Designing a minibinder against a VRR-NUC domain protein

The starting design is a largely helical, 92-residue minibinder that lays its fifth helix across a hydrophobic face of its target, a VRR-NUC domain-containing protein from Alphaproteobacteria. All structures and outcomes here are computed, not measured.

Target: MADDLPEALKGGAKPKKVHTVSPAASEHQIQCAVARFLDLALDGVPNCIWWAVPNGGFRDVRTASKLKAEGVKPGVSDIMILWGGRLICIELKTAKGRQSPEQKEWADDATMAGAAYYVARSVEQVEEFLSTAGLPLRARTKSAAGRSPTNSK

Starting design: SDRILRFLESQSKGLSPRAREIFQEAIQIFKNSSEEEIEKNREEFEEKFRALMSEALKADKNGPDALRTLALFYALAALMFGGSGFRLSPRQ

Folding the sequences together gives this model.
């Protein structure tokens, strides 16, 4: 699956290594690790900003019907990155977690609108997805540190 | 932060004119309110923010601008409300 690929890093100097989490980690632990990774990996990348979506809608099932009635999709991604006018959406899941039907609909809608959409279950997957999207990452995961992109031809 | 806010303002220039106008109104509410005022009146600010987002999404409901509008409003919400406790439910 595309979300299993690790990714490469950029950096003229030695890239910073980012602590990853075990496969048994909770979604919250994964989100915290991804946030730390993004703070380092995207620091100083021009025309790039990222954020965690702040609503609690996916955690509050009773709120989901209100969100639908108001035209906001209840399956909105956990993380968004705006880079050079392009939108990248990342849905975070535990190793066992599955997309809801609403999240699958959001994924389809975002993709049709021209955003890149990814489901990630680890920091390594986020790293790989962002490298595939062409972001010039300023940090990399521990497992990717020995595989500089400049070394592979 | 001020750098992030200036970046969002620059990105709003790429929105449709109506969505940009509404986004600028949301930015002004953020600029004109202290963190303490927002926290003391969080529910009111969230409701006002949701109303503005709903109006902006109505302006862009059928185009690719809707996704960018949504993204910029979520980014501003992250600056204003800072957390997982924020619930956003804009109307069409």
């Amino acid at each position: 699956m595309a979300d299993d690929l690790p990714e490469a890093l950029k950096g003229g100097a030695k890239p910073k290594k980012v602590h990853t989490v075990s496969p048994a980690a909770s979604e919250h632990q994964i989100q915290c690790a991804v946030a730390r990774f993004l703070d380092l990996a995207l620091d100083g990348v021009p025309n790039c900003i990222w954020w965690a979506v702040p609503n609690g809608g996916f955690r509050d099932v009773r709120t989901a019907s209100k969100l639908k009635a108001e035209g906001v999709k209840p399956g909105v991604s956990d993380i968004m990155i705006l880079w050079g006018g392009r939108l990248i959406c990342i849905e975070l899941k535990t190793a066992k977690g599955r997309q809801s039907p609403e999240q699958k609909e959001w994924a389809d809608d975002a993709t049709m609108a021209g955003a890149a959409y990814y489901v990630a279950r680890s920091v390594e997957q986020v790293e790989e997805f962002l490298s595939t999207a062409g972001l010039p990452l300023r940090a990399r995961t521990k497992s990717a540190a020995g595989r500089s992109p400049t070394n592979s031809k | 932060s001020d750098r992030i806010l200036r970046f969002l303002e620059s990105q709003s220039k790429g929105l449709s004119p109506r969505a940009r106008e509404i986004f600028q109104e949301a930015i002004q509410i953020f600029k004109n309110s202290s963190e303490e005022e927002i926290e003391k009146n969080r529910e009111e600010f969230e409701e006002k923010f949701r109303a503005l987002m709903s109006e902006a999404l109505k302006a862009d409901k059928n185009g690719p601008d809707a996704l960018r509008t949504l993204a910029l409003f979520y980014a501003l919400a992250a600056l204003m409300f800072g957390g997982s406790g924020f619930r956003l439910s804009p109307r069409q």

Binder Leu67, Leu70, Ala71, Tyr74, Ala75 and Ala78 cover a patch including target Trp51, Val53, Leu87 and Trp106, while binder Phe7 rests on target Ile49. Swaps always name binder residues, and each variant is compared with its parent, the best design so far.

1. Q: What does Arg50Phe/Phe86Ile do? A: Predicted affinity rises, and this becomes the parent. In helix 4, binder Arg50 sat near the like-charged target Lys66; phenylalanine instead meets target Gly57, Phe58, Thr63 and Leu67. The pose shifts, and the binder's previously unengaged strand position 86 reaches target Gln31, Ala35, Trp50 and Ala52. Reduced repulsion and added hydrophobic burial may both contribute.

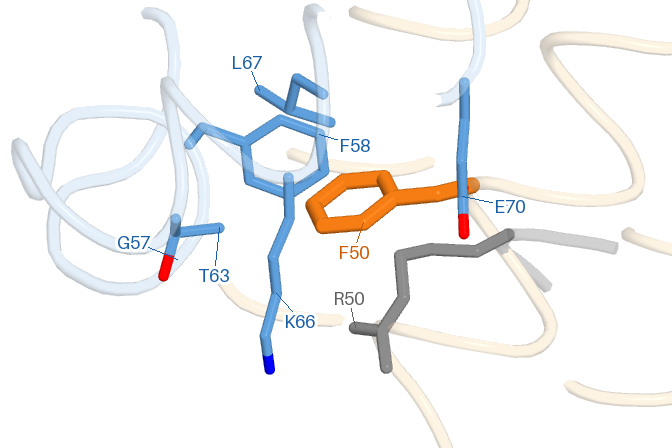
Arg50Phe near target Phe58, Lys66 and Leu67, with the old side chain gray, the new one orange and target residues blue. The close-ups each come from a single predicted structure, whose polar contacts are dashed; only those that persist from model to model count as bonds in the text.

2. Q: How does Glu46Ala/Leu72Thr/Gly82Asp fare? A: It is computed to be strongly unfavorable, with no reliable pose. Of these binder residues, only Leu72 touched the target, grazing its Leu82. The contacts leave the drop unexplained, though the binder's own fold may suffer.

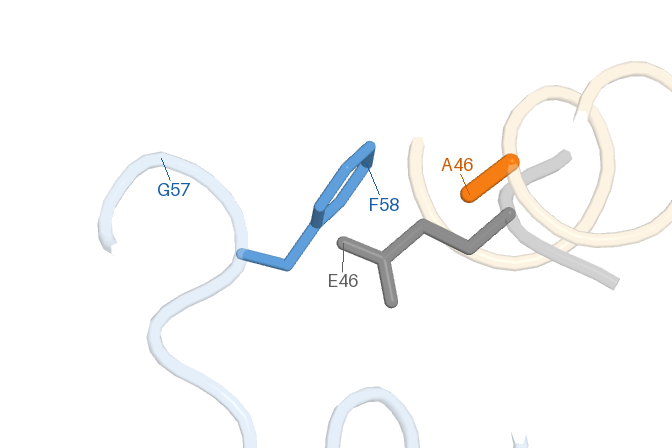
Glu46Ala beside target Gly57 and Phe58.

3. Q: What about Ser54Ala/Gly85Asn? A: Predicted binding is stronger, and both swaps are kept. Binder Ala54 settles against target Glu70, which serine only brushed. Loop position 85, previously free, forms a backbone hydrogen bond with target Ala52, and binder Ile86 moves onto target Ile49 and Trp51. Better pairing with the target's strand may help.

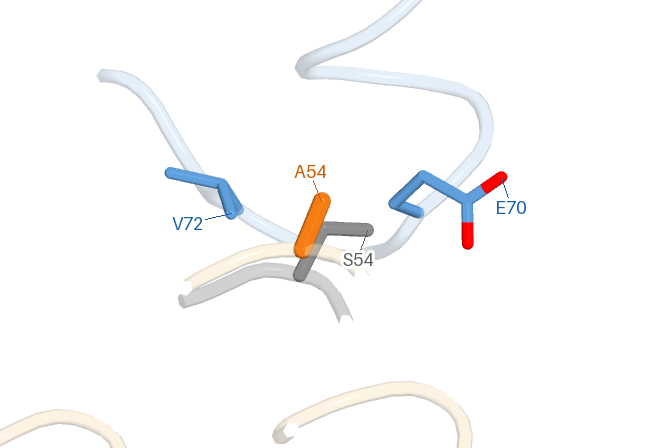
Ser54Ala beside target Glu70 and Val72.

4. Q: What follows from Arg87Lys/Ser89Thr? A: The variant underperforms in silico. Lysine preserves arginine's salt bridge to target Asp39 and backbone bond to target Trp50. Threonine keeps serine's hydrogen bonds and adds one to target Cys48. Binder Phe49 loses target Phe58, but the local contacts offer no clear cause.

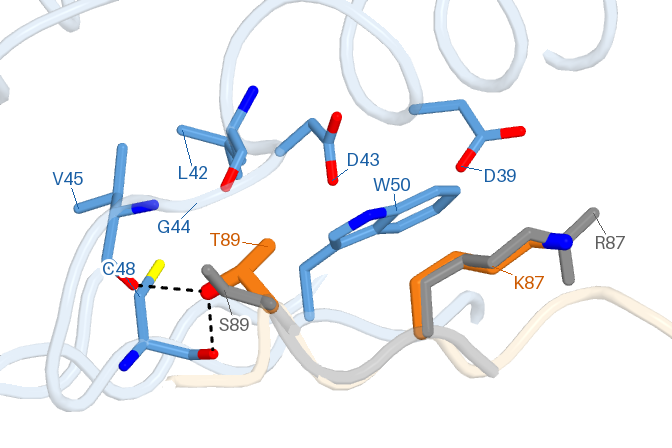
Arg87Lys/Ser89Thr near target Asp39, Cys48 and Trp50.

5. Q: How does Phe50Asn/Ala54Ser compare? A: Predicted affinity falls sharply. Binder position 50 lets go of target Phe58, Thr63 and Leu67, and position 54 of target Glu70. This face of helix 4 probably needs nonpolar side chains, although the two effects cannot be separated.

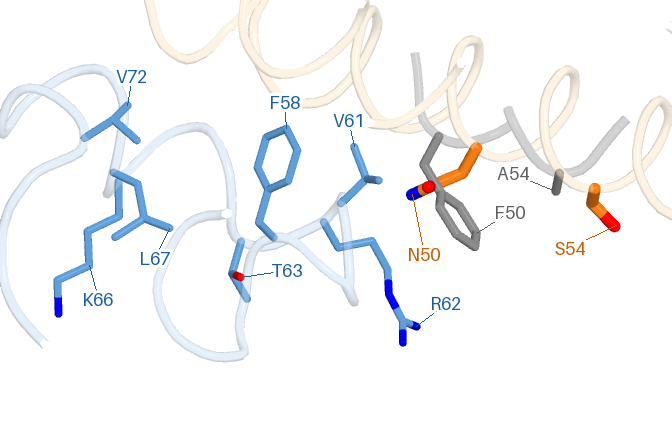
Phe50Asn/Ala54Ser near target Phe58, Thr63 and Leu67.

6. Q: What happens with Ala51Pro/Arg87Lys/Ser89Thr? A: Predicted binding is weaker. Binder position 51 has no lasting target contact either way, but proline may strain helix 4. Lysine still pairs with target Asp39, while threonine lacks serine's hydrogen bond to target Leu42.

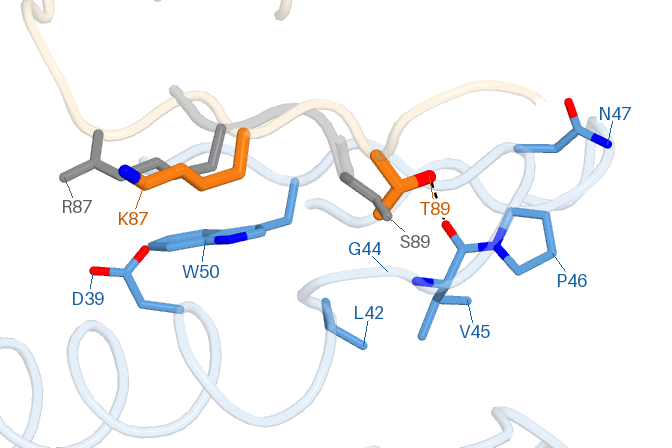
Arg87Lys/Ser89Thr near target Asp39, Leu42 and Val45.

7. Q: And Lys48Glu/Leu70Ile/Ser89Thr? A: This is computed to be unfavorable. Binder position 48 stays off the interface, and isoleucine touches target Trp106 as leucine did. Threonine trades a hydrogen bond to target Leu42 for one to target Cys48, and binder Ala54 slips from target Glu70 to Lys66. No single cause stands out.

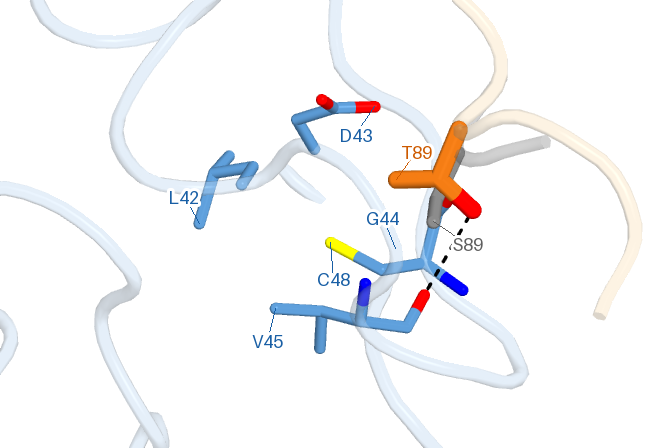
Ser89Thr near target Leu42, Val45 and Cys48.

8. Q: What does Ile22Val/Ser89Thr/Pro90Gly do? A: It outperforms the parent in silico and replaces it. Binder position 22 remains outside the interface. Threonine retains serine's hydrogen bonds and gains others to the backbone of target Gly44 and Cys48. Proline leaned on target Asp43, whereas glycine bonds backbone to backbone with target Val45. Glycine's flexibility and free amide may let threonine fit as it did not earlier, though no swap is isolated.

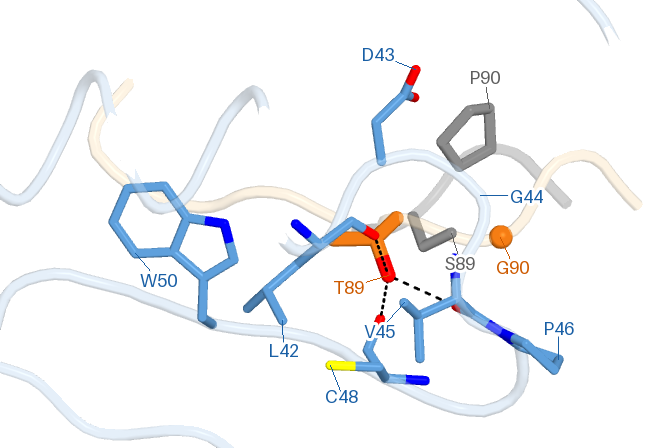
Ser89Thr/Pro90Gly near target Gly44, Val45 and Cys48.

9. Q: How does Glu47Lys/Ala75Lys fare? A: Predicted binding is much weaker, and no dependable pose emerges. In the parent, Glu47 forms a salt bridge with target Lys66, and Ala75 sits against target Trp51. Charge reversal at the first site and crowding at the second are both plausible causes.

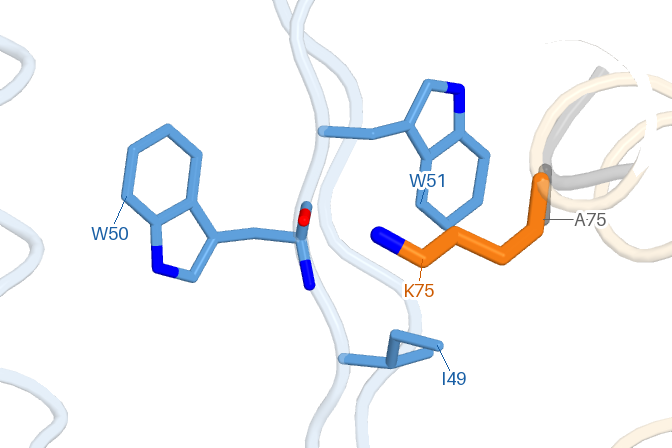
Ala75Lys, overlaid on the parent's pose, near target Ile49, Trp50 and Trp51.

10. Q: What about Phe49Asn/Tyr74Asn/Thr89His? A: Predicted affinity falls. Binder Tyr74 spanned target Trp51, Val53, Phe58, Val76 and Met80; asparagine reaches only Phe58, which binder position 49 now leaves. Histidine bonds to target Trp50 but gives up much of threonine's backbone network. Losing aromatic cover over a hydrophobic surface probably contributes.

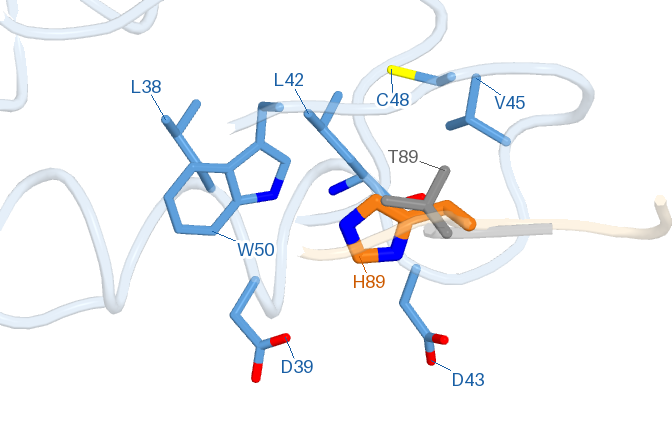
Thr89His near target Asp39, Leu42 and Trp50.

11. Q: What follows from Ile86Met/Leu88Phe? A: The variant underperforms badly in silico. Both binder strand positions still touch target Ile49, and methionine keeps target Trp51, so the contacts do not explain it. The bulkier side chains may fit less neatly, or the strand may miss its beta-branched isoleucine.

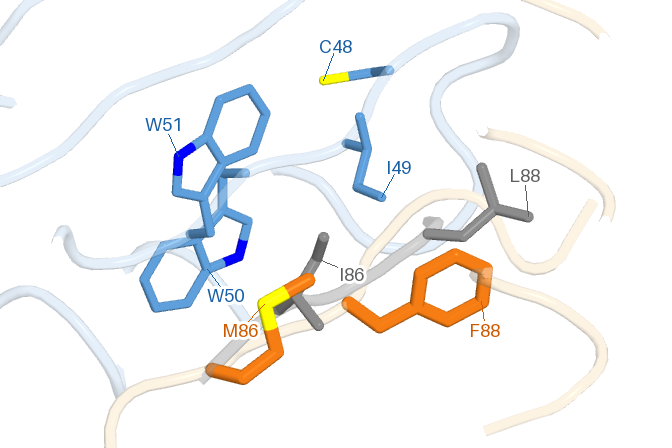
Ile86Met/Leu88Phe beside target Ile49 and Trp51.

12. Q: How does Glu47Arg/Ala54Phe/Leu57Gln compare? A: Predicted binding is essentially unchanged, so the parent stays. Arginine turns the salt bridge with target Lys66 into a like-charge encounter. Phenylalanine extends alanine's contact with target Glu70 to Gly71, and binder position 57 remains peripheral. Gains and losses may cancel, or these sites may matter little.

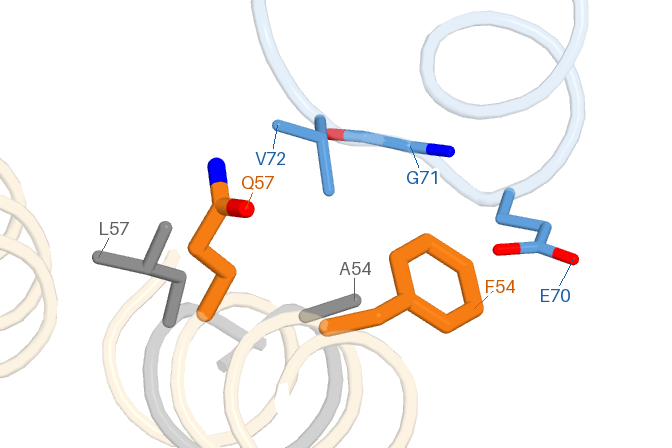
Ala54Phe/Leu57Gln near target Glu70, Gly71 and Val72.

13. Q: What happens with Phe7Tyr/Ala71Val/Ala78Ser? A: The combination is computed to be unfavorable. Tyrosine keeps target Ile49 but loses Asn47, valine exchanges target Leu82 for Trp51 and Met80, and serine adds a hydrogen bond to target Ala52. Extra bulk and hydroxyl groups may be costly on this snug, nonpolar surface.

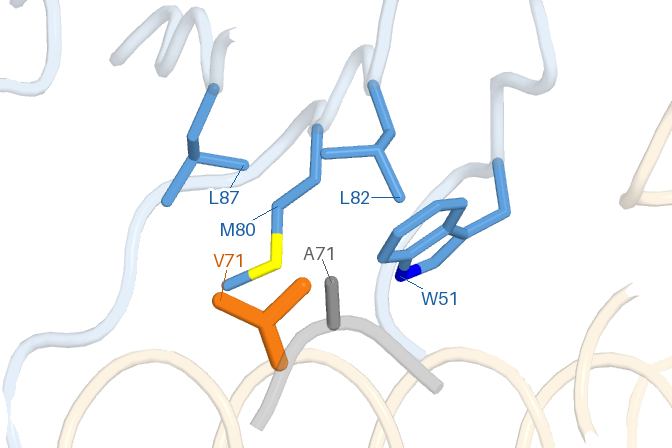
Ala71Val among target Trp51, Met80, Leu82 and Leu87.

14. Q: And Ala75Val/Ala77Ser? A: Predicted affinity falls steeply, and the binder cannot be placed with confidence. Its alanines lay against target Trp51 and Phe58, respectively. Together with the lysine variant, this suggests little room at position 75, though both replacements also favor helix less than alanine does.

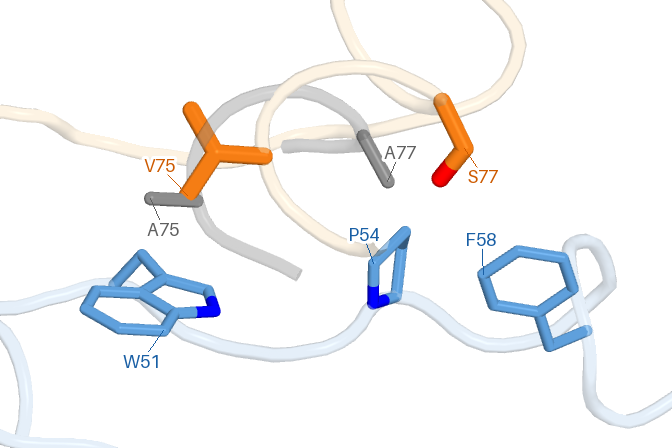
Ala75Val/Ala77Ser near target Trp51, Pro54 and Phe58.

15. Q: What does Phe49Tyr/Leu57Glu do? A: It is computed to be roughly neutral and is not kept. Where leucine skimmed the target, glutamate forms a salt bridge with target Lys73. Tyrosine, however, loses phenylalanine's contact with target Phe58, possibly offsetting that gain.

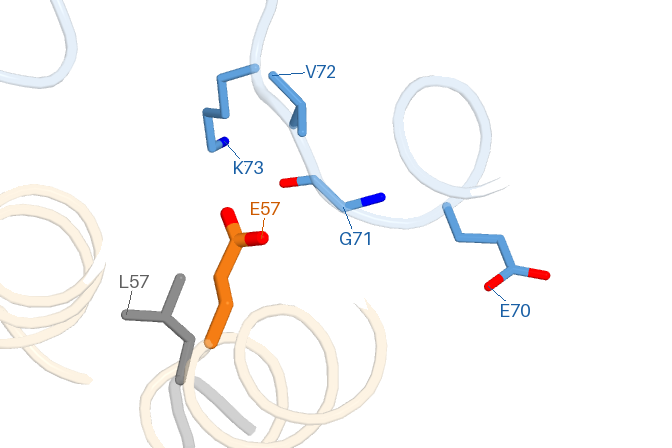
Leu57Glu near target Glu70, Val72 and Lys73.

16. Q: How does Gln11Pro/Leu70Ile/Arg87Lys fare? A: Predicted binding is stronger, making this the parent. Binder position 70 moves from target Trp106 to Leu87, and binder Ile4 gains target Ile49. Lysine preserves the bridge to target Asp39, and binder position 11 makes no steady contact before or after. Both Leu70Ile and Arg87Lys appeared in losing variants, so proline or the changed parent may matter; the contacts do not settle it.

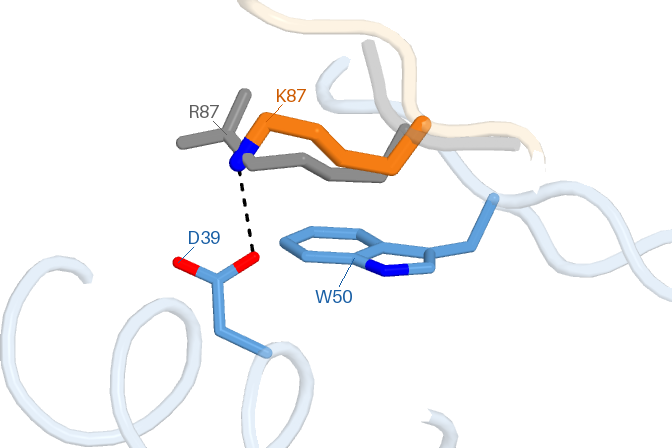
Arg87Lys beside target Asp39 and Trp50.

17. Q: What about Phe7Leu/Leu67Gln? A: It underperforms by a wide margin in silico. The pose shifts, and binder position 7 keeps target Ile49 but loses Asn47. Glutamine leaves target Leu87 and Gly114 for Trp106, Asp109 and Ala110. A smaller side chain in helix 1 and a polar one in helix 5 may loosen hydrophobic anchoring.

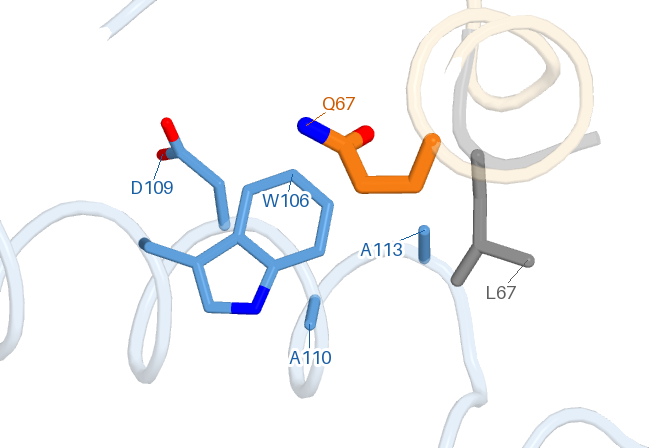
Leu67Gln, with the parent overlaid on the new pose, near target Trp106, Asp109, Ala110 and Ala113.

The best design is variant 16, with a confidently modelled interface and far stronger predicted binding than the start. It carries Gln11Pro/Ile22Val/Arg50Phe/Ser54Ala/Leu70Ile/Gly85Asn/Phe86Ile/Arg87Lys/Ser89Thr/Pro90Gly.

Final design: SDRILRFLESPSKGLSPRAREVFQEAIQIFKNSSEEEIEKNREEFEEKFFALMAEALKADKNGPDALRTIALFYALAALMFGGSNIKLTGRQ

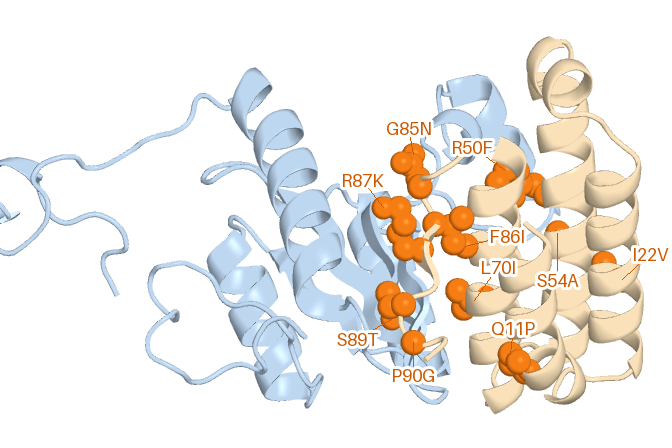
The final complex, with the target pale blue, the binder pale orange and side chains that differ from the start as orange spheres.

Because swaps always came in groups, preferences at single positions are inferences. In binder helix 5, the predictions favor aliphatic residues at 67 and 70 against target Leu87, small ones at 71, 75, 77 and 78, and tyrosine at 74 across the patch around target Trp51. They also favor phenylalanine at binder position 50, against target Phe58 and Leu67, and at position 7, against target Ile49.

For binder positions 85 to 90, they favor backbone pairing along the target from Gly44 to Ala52, with isoleucine at 86, a positive charge at 87 facing target Asp39, leucine at 88, and threonine at 89 when glycine follows. Binder position 57 appears tolerant. The predictions disfavor variants with larger side chains at binder positions 75, 86 or 88, or with polar amides at 50, 67 or 74.